The target is an archaeal protein containing a DUF835 domain, and the sequence used here may cover only that domain. Its binding site is made mostly of loops, together with parts of helices and one strand residue. The binder is a 65-residue minibinder. All structures and binding outcomes described here are computed, not measured.

Target sequence: MKLTQGKFYLFEERVPLRTHQVLRKELDKGRKTLYISKNPPRLLRTQLDFDETRLSTMWLSARPSPECIPPMNLNIFEKNIMDFLEENHDGIVVLNGLDVLEMWNGFRPVLDVLARTQERVNSNGSNLLISLDPHNHYPEKLVKLEDISDEVISSYA

Starting binder sequence: DEIILTKQDGKNASKVIVHSAKEIQRLVKEWEKSGGDEVIKEHILLEIEDLAGQIKAFKNWLEKN

A model of the two together, with the target as the first chain:
């Protein structure tokens, strides 16, 4: 699968397998990535052998650490993304943990941040990749997420 | 930075704490199934640190409100 720059891709999958396959190809091209994950990224890097010089990882966690983004603070979440995109005009933002953000903040504020992020990636030629399991989301909320995405890649029939 | 919960976050916190505890329980089941995999054990320990942070933030919020 080939990414089109400037687009928000929503990957509907139980685990981020297709997202990681796409990301590996983009990292091989030299693109820089901010990967924000509900799972500890140190364990992810051990398993996936990604190029560490191009991949910055942050954990959605209340653990007080510079490698962590507190999931209940959408301002910090958005600032990390926007700062990264300003520094890296063709960069890639990966999110695996939308459900954690929703649980803390509610759906609408999270959707608003994602819509602003989509506008930024459209304007500067970067990408947003979100991996989620559609079974963890109410159908009407999933439709709204799909509506703000540029492309939906589903592993389900 | 110090984690400060909004009023809405404070109302959600007990439910998120329960969810995080259930995820730890799921990981313990995986750890048992694996025969004691050290990587899964490290994951559990990190999730415990996350849960401790959530509990601290909620406690602080309750004391202020």
């Amino acid at each position: 699968m080939k990414l089109t720059q400037g687009k928000f891709y929503l990957f509907e999958e139980r685990v981020p397998l297709r997202t990681h396959q796409v990301l590996r190809k983009e990292l091989d091209k030299g693109r820089k990535t901010l990967y924000i994950s509900k799972n500890p990224p140190r364990l992810l890097r051990t398993q996936l052998d990604f190029d560490e010089t191009r991949l910055s990882t942050m954990w959605l966690s209340a653990r007080p650490s510079p490698e962590c983004i507190p999931p209940m603070n959408l301002n910090i979440f958005e600032k990390n993304i926007m700062d990264f995109l300003e520094e890296n005009h063709d960069g890639i933002v990966v999110l695996n943990g939308l459900d954690v953000l929703e649980m803390w903040n509610g759906f609408r504020p999270v959707l608003d941040v994602l819509a602003r992020t989509q506008e930024r990636v459209n304007s500067n030629g970067s990408n947003l990749l979100i991996s989620l399991d559609p079974h963890n989301h109410y159908p009407e909320k999933l439709v709204k997420l799909e509506d703000i995405s540029d492309e939906v890649i589903s592993s389900y029939a | 930075d110090e984690i400060i919960l909004t009023k809405q976050d404070g109302k959600n916190a007990s439910k998120v704490i329960v969810h995080s505890a259930k995820e730890i329980q799921r990981l313990v089941k995986e750890w048992e199934k694996s025969g004691g995999d050290e990587v899964i054990k490290e994951h559990i320990l990190l999730e415990i640190e996350d849960l401790a942070g959530q509990i601290k933030a909620f406690k602080n919020w309750l004391e202020k409100n």

In the starting model, the binder's N-terminal loop and first helix lie against a largely hydrophobic patch that includes target Met72, Met103 and Trp104. Its second helix runs across target Pro40, Trp59, Ser61 and Ala62, with target Arg42 and Arg63 supplying positive charge. Every substitution is made in the binder, and each mutant is compared with the parent, the best design up to that point.

The first mutant, E47Y, has a predicted affinity about level with the parent's. Glu47, in the binder's second helix, only grazes target Lys38, Pro40 and Trp59. Tyrosine rests against Pro40 and Trp59 and hydrogen-bonds to target Asn39. These added contacts bring no clear benefit, so the starting design remains the parent.

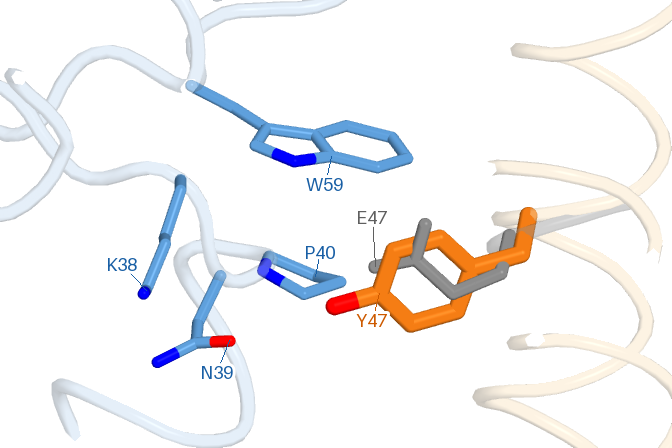
E47Y beside target Lys38, Asn39, Pro40 and Trp59, with the old side chain in gray, the new one in orange and target residues in blue. In every panel, a dashed line is a polar contact in that particular model; the text counts only contacts that most of the models share.

Following N12T, predicted binding is greatly reduced. Asn12, in the binder's first helix, hydrogen-bonds to the backbone of target Trp104. The mutant cannot be placed reliably on the target, so its contacts are unknown. Threonine is also polar, but it is shorter and may not reach that backbone. The substitution is discarded.

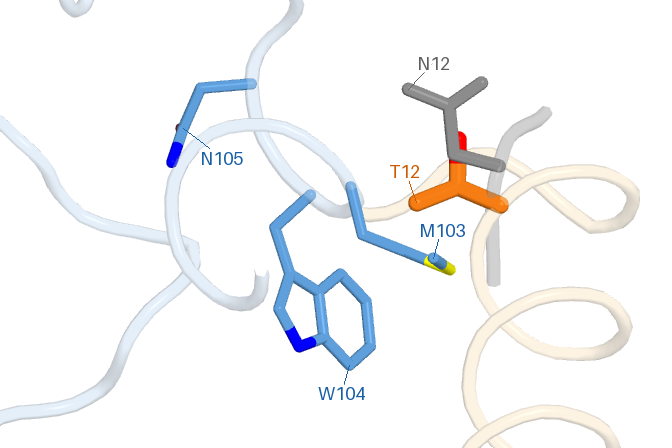
N12T near target Met103, Trp104 and Asn105.

For the L5M+V16I mutant, binding probably deteriorates sharply. In the parent, the binder's loop residue Leu5 lies against target Met72 and Trp104, while Val16 in the first helix touches target Met103 and Trp104. Both replacements are hydrophobic, yet no dependable complex emerges. Shape may matter on this patch, although either substitution could be responsible. Neither is kept.

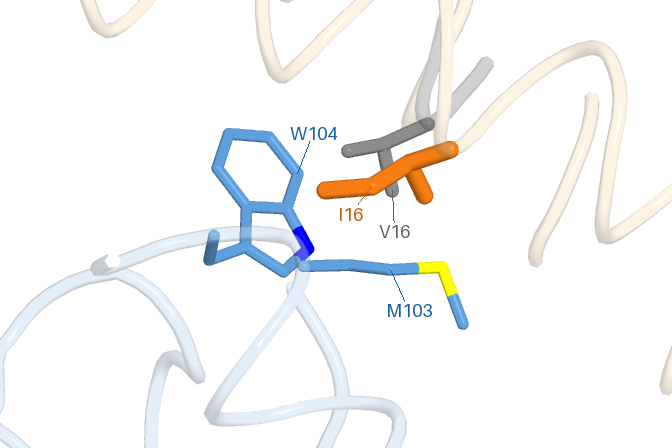
V16I beside target Met103 and Trp104.

E49A+D50S is predicted to make the binder far less sticky toward the target. In the second helix, Glu49 forms a salt bridge with target Arg63. Asp50 sits against target Trp59 and Ser61, and hydrogen-bonds to Ser61 and the backbone of Ala62. The mutant's binding position is uncertain. Removing both carboxylates probably dismantles this polar network, but their separate contributions cannot be told apart here.

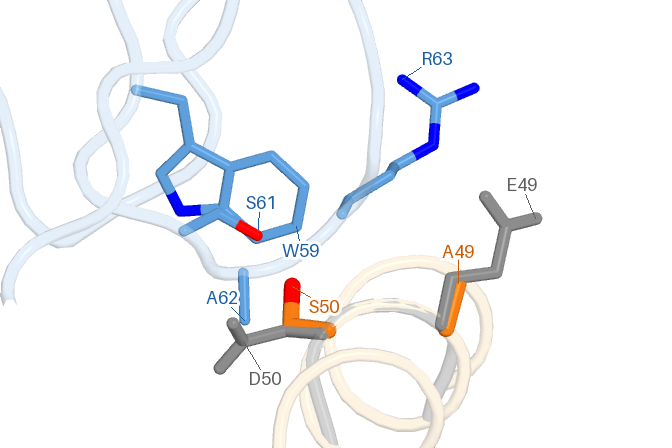
E49A+D50S laid onto the parent's pose, with target Trp59, Ser61, Ala62 and Arg63.

Modelled with the target, E42K+E49D appears to be a much weaker binder. Asp49 preserves the salt bridge to target Arg63. Earlier in the second helix, however, Lys42 replaces a salt bridge to target Arg42 with two positive charges close together. Binder Ile3 also loses touch with target Pro70. Repulsion is the likeliest explanation, though it is not tested alone, and the pair is dropped.

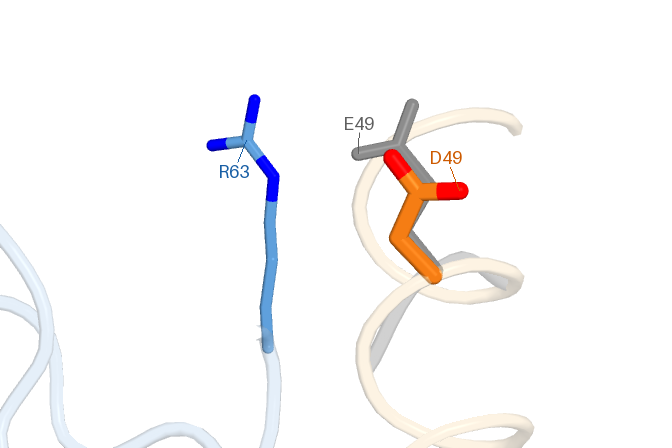
E49D beside target Arg63.

D50H is computed to be a strongly affinity-reducing change, and it yields no trustworthy bound structure. Histidine is bulkier than aspartate and usually uncharged, so it probably cannot reproduce the hydrogen bonds to target Ser61 and the Ala62 backbone. This single substitution suggests that losing Asp50 could also have been enough to undo E49A+D50S.

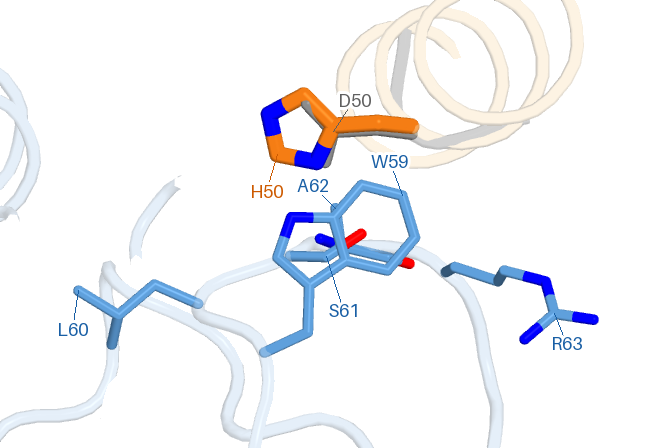
D50H laid onto the parent's pose, with target Trp59, Leu60, Ser61, Ala62 and Arg63.

With V16W, predicted affinity falls far below the parent's. Binder Val16 offers a compact surface to target Met103 and Trp104, whereas the tryptophan mutant finds no convincing placement. A large indole ring may simply lack room there. The earlier mutant containing V16I also enlarged this side chain, which fits that reading.

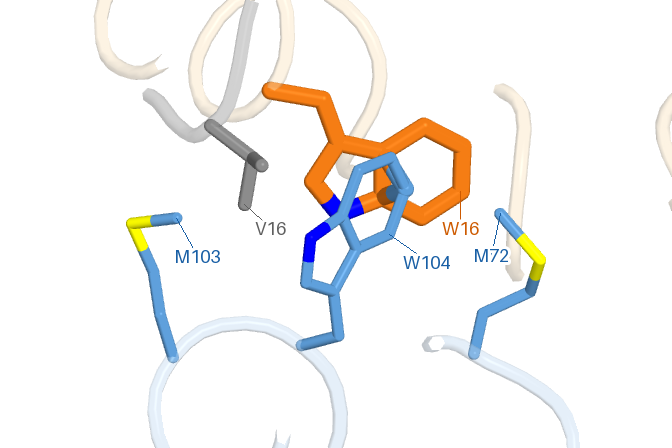
V16W near target Met72, Met103 and Trp104.

Following V39L+E49D, predicted binding is essentially unaltered. Val39, in the binder's second helix, hardly reaches target Leu43, and the longer leucine makes proper contact. Asp49 again pairs with target Arg63. The parent is retained, but the apparent tolerance of Asp49 points further toward Lys42 as the problem in E42K+E49D.

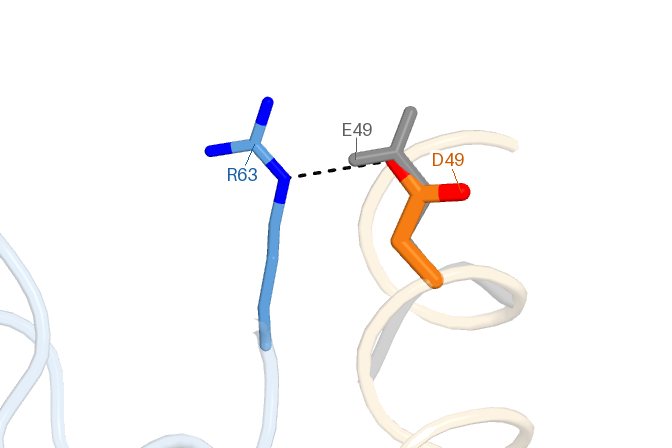
E49D and its target neighbour Arg63.

For D9W+N12V, binding is expected to deteriorate severely. In the parent's first helix, Asp9 touches target Met72 and Asn12 bonds to the backbone of target Trp104. Valine's side chain cannot make that hydrogen bond, and tryptophan adds considerable bulk. With no reliable model of the complex, either could be at fault, though the result echoes N12T.

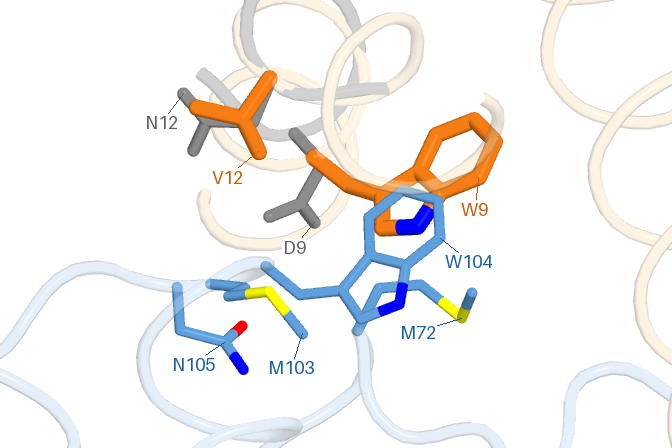
D9W+N12V laid onto the parent's pose, with target Met72, Met103, Trp104 and Asn105.

E47R makes the binder stickier toward the target in the prediction. Where glutamate makes only glancing contact, arginine lies against target Trp59 and hydrogen-bonds to both Asn39 and the backbone of Lys38. Tyrosine also reached Trp59 and Asn39 without a gain, so the advantage may come from arginine's positive charge beside the aromatic ring and its ability to donate several hydrogen bonds. This mutant becomes the parent.

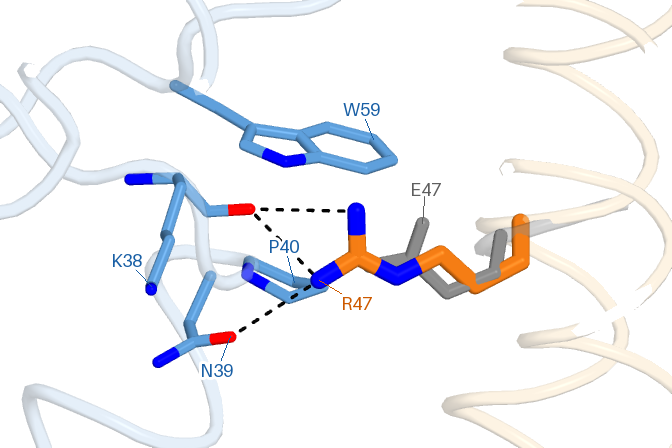
E47R among target Lys38, Asn39, Pro40 and Trp59.

Modelled on this new parent, R47L appears to be a weaker binder. Leucine keeps the contact with target Trp59 but gives up the hydrogen bonds to Asn39 and the Lys38 backbone. Hydrophobic contact alone seems unable to replace arginine's polar end, and Arg47 stays.

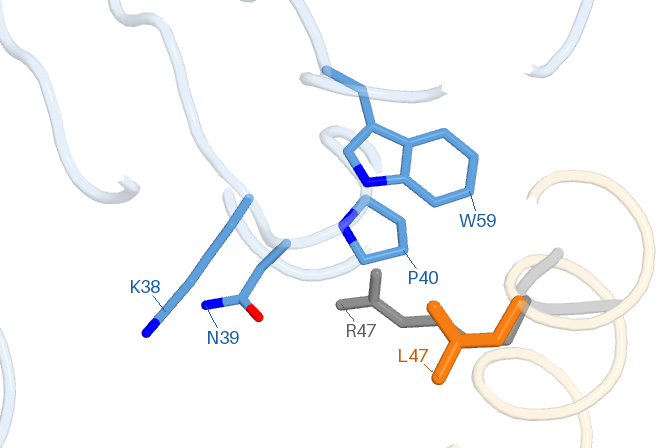
R47L among target Lys38, Asn39, Pro40 and Trp59.

E49Q is predicted to be a roughly affinity-neutral change. Glutamine still lies along target Arg63, with a hydrogen bond in place of the salt bridge. Taken with the aspartate result, this suggests that binder position 49 can pair with the arginine without needing a negative charge. The parent keeps Glu49.

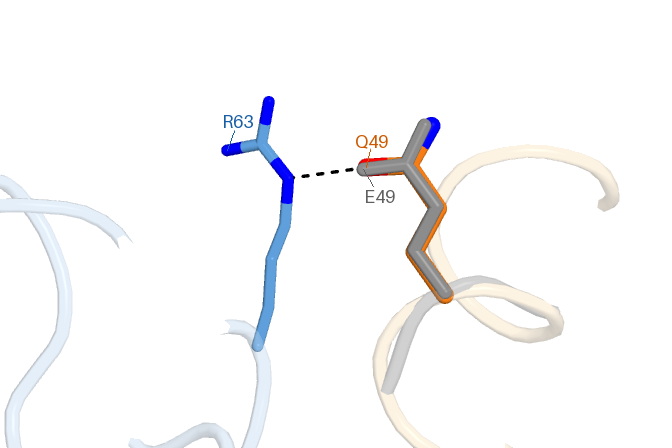
E49Q beside target Arg63.

The L46V+Q54V mutant has a predicted affinity far below the parent's. Both positions are in the binder's second helix, where Leu46 nestles against target Pro40, Trp59 and Arg63, and Gln54 against target Trp104. The mutant's placement is unresolved. Valine shortens both side chains and is less favorable in a helix, so lost packing or a less stable helix could explain the result. Neither substitution is carried forward.

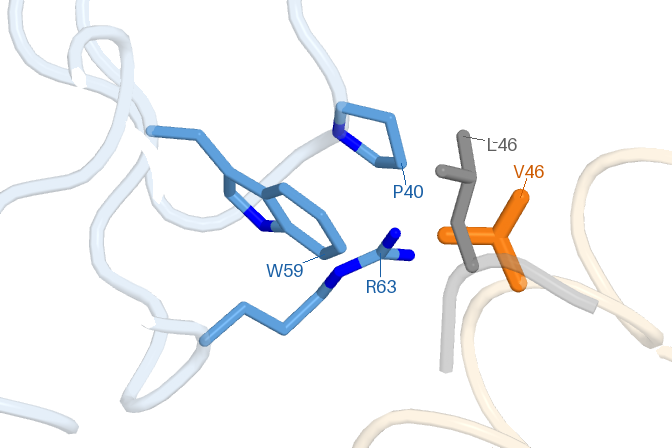
L46V near target Pro40, Trp59 and Arg63.

Following H43E, computed binding is about the same. Binder His43, in the second helix, touches target Pro40 and Leu43. Glutamate keeps the Pro40 contact, loses Leu43 and gains a salt bridge to target Arg42. Meanwhile, binder Arg47 loses its bond to the backbone of target Lys38. The gains and losses may cancel, and His43 is retained.

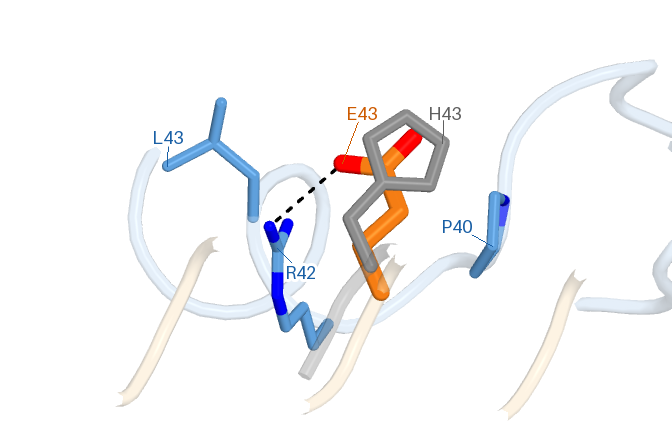
H43E beside target Pro40, Arg42 and Leu43.

For V16P+G53H, binding probably improves. Proline maintains valine's contacts with target Met103 and Trp104, and nearby binder residues gain contacts, Asn12 with Trp104 and Lys15 with Met103. In the second helix, Gly53 scarcely meets target Ala62, whereas histidine covers Ala62, Arg63 and Pro64. Binder Ile3 loses contact with target Pro70.

Histidine plausibly fills an empty space, while proline, though often disruptive in helices, may let the first helix settle closer. The credit cannot be divided between them, and both enter the parent.

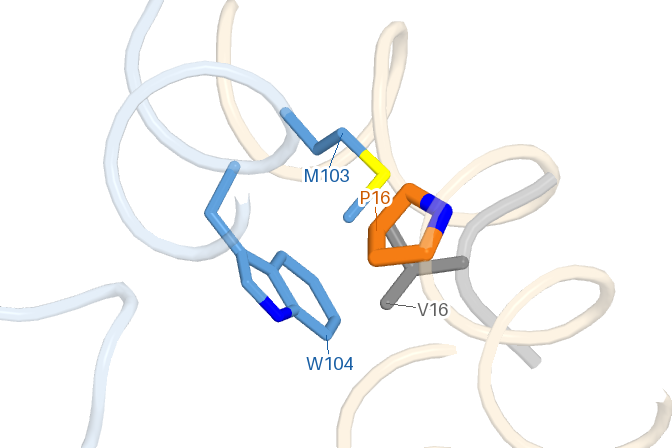
V16P beside target Met103 and Trp104.

E42K+H53G is expected to leave the binder less sticky toward the target. Lys42 again sets a positive charge near target Arg42, and the return to glycine removes the histidine's packing on target Ala62, Arg63 and Pro64. Binder Asn12 also loses both its hydrogen bond and its packing with target Trp104. With several losses at once, the value of His53 alone remains open. The parent is unchanged.

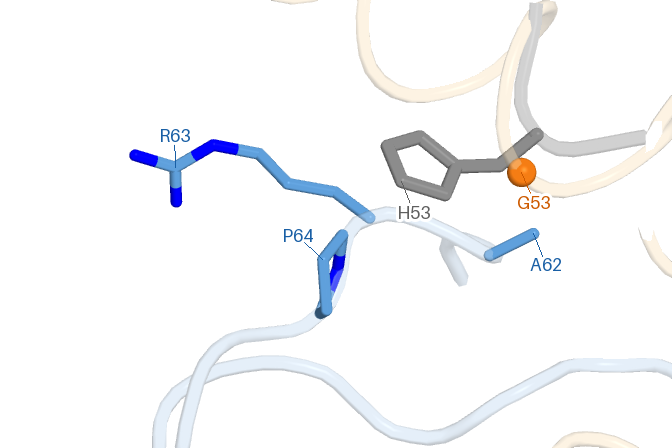
H53G beside target Ala62, Arg63 and Pro64.

Modelled with the target, K15I+E42D seems no different as a binder. Ile15, in the first helix, touches target Met103 as lysine does. The shorter Asp42 makes no lasting contact with the target, and binder Asn12 packs less against target Trp104. Unless isoleucine is compensating, the salt bridge to target Arg42 appears dispensable, which suggests that Lys42 does its harm through repulsion. The pair is not adopted.

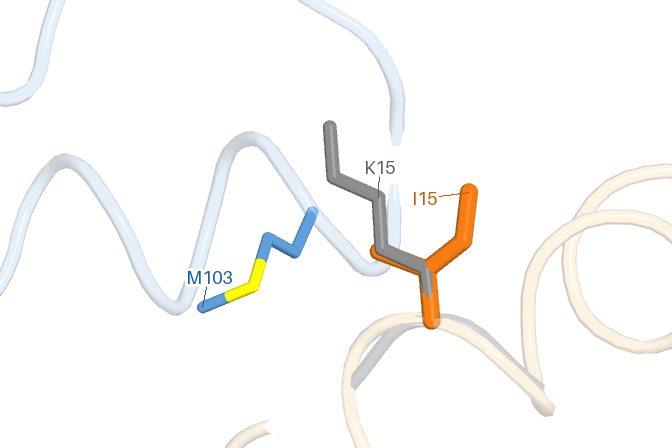
K15I beside target Met103.

N12D+R47E is predicted to be a strongly affinity-reducing change. Aspartate resembles asparagine in shape but lacks its hydrogen-bond-donating amide, and Asp12 no longer holds on to target Trp104. Glu47 gives up the bonds to target Lys38 and Asn39 and only skims Trp59. Both losses probably contribute, since each position has already proved sensitive on its own. The parent keeps Asn12 and Arg47.

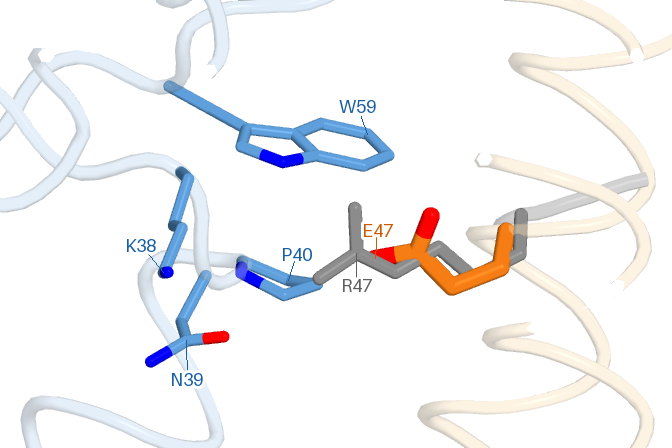
R47E among target Lys38, Asn39, Pro40 and Trp59.

With D9T, predicted affinity rises far above the parent's. In the current parent, Asp9 of the first helix only brushes target Met72, Trp104 and Asn105, while threonine packs against all three. A small, uncharged side chain with a methyl group probably suits this partly hydrophobic spot better than a carboxylate, which is costly to strip of water. It also avoids the bulk of the tryptophan tried in D9W+N12V. The substitution is kept.

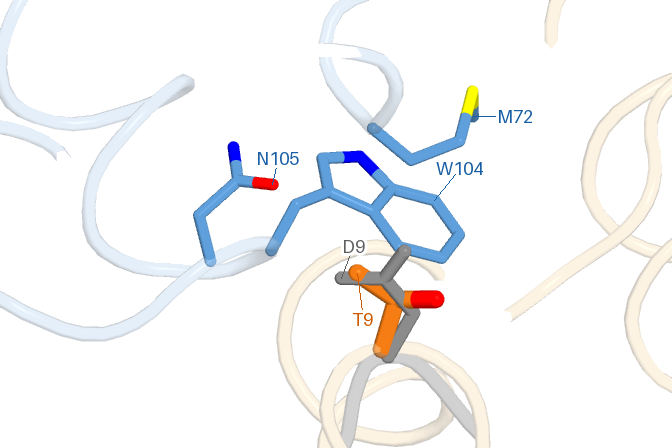
D9T beside target Met72, Trp104 and Asn105.

The best design overall carries D9T+V16P+E47R+G53H. It is predicted to bind far better than the starting design, and its interface is modelled with confidence.

Final binder sequence: DEIILTKQTGKNASKPIVHSAKEIQRLVKEWEKSGGDEVIKEHILLRIEDLAHQIKAFKNWLEKN

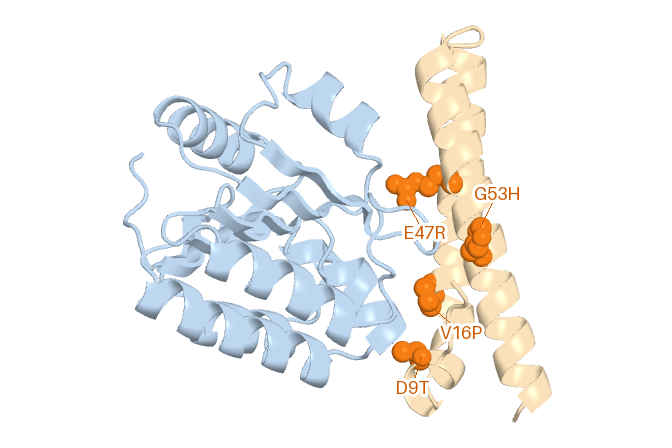
The final complex, with the target in pale blue, the binder in pale orange and the side chains that differ from the start as orange spheres.

Against target Met72, Met103 and Trp104, the predictions favor compact binder side chains: threonine at position 9, and valine or proline at 16, with proline tested only alongside His53. Position 12 is best left as asparagine, whose amide reaches the backbone of target Trp104. Binder Leu5 and Gln54 also contact this patch and are worth preserving, although each was changed only as part of a pair.

Along the second helix, the predictions favor Asp50 for its hydrogen bonds to target Ser61 and Ala62, and Arg47 for combining contact with target Trp59 and hydrogen bonds to Lys38 and Asn39. Less directly, they support Leu46 against target Pro40 and Trp59, and His53 against target Ala62 and Pro64. There is more freedom at binder positions 15, 39, 43 and 49, the last accepting glutamate, aspartate or glutamine beside target Arg63.

The predictions argue against replacing Asn12 or Asp50, adding bulk at position 16, or placing a positive charge at position 42 next to target Arg42. Extra contacts alone do not reliably raise predicted affinity, and the favored side chains are those that fit the available space and meet the target's hydrogen-bonding groups.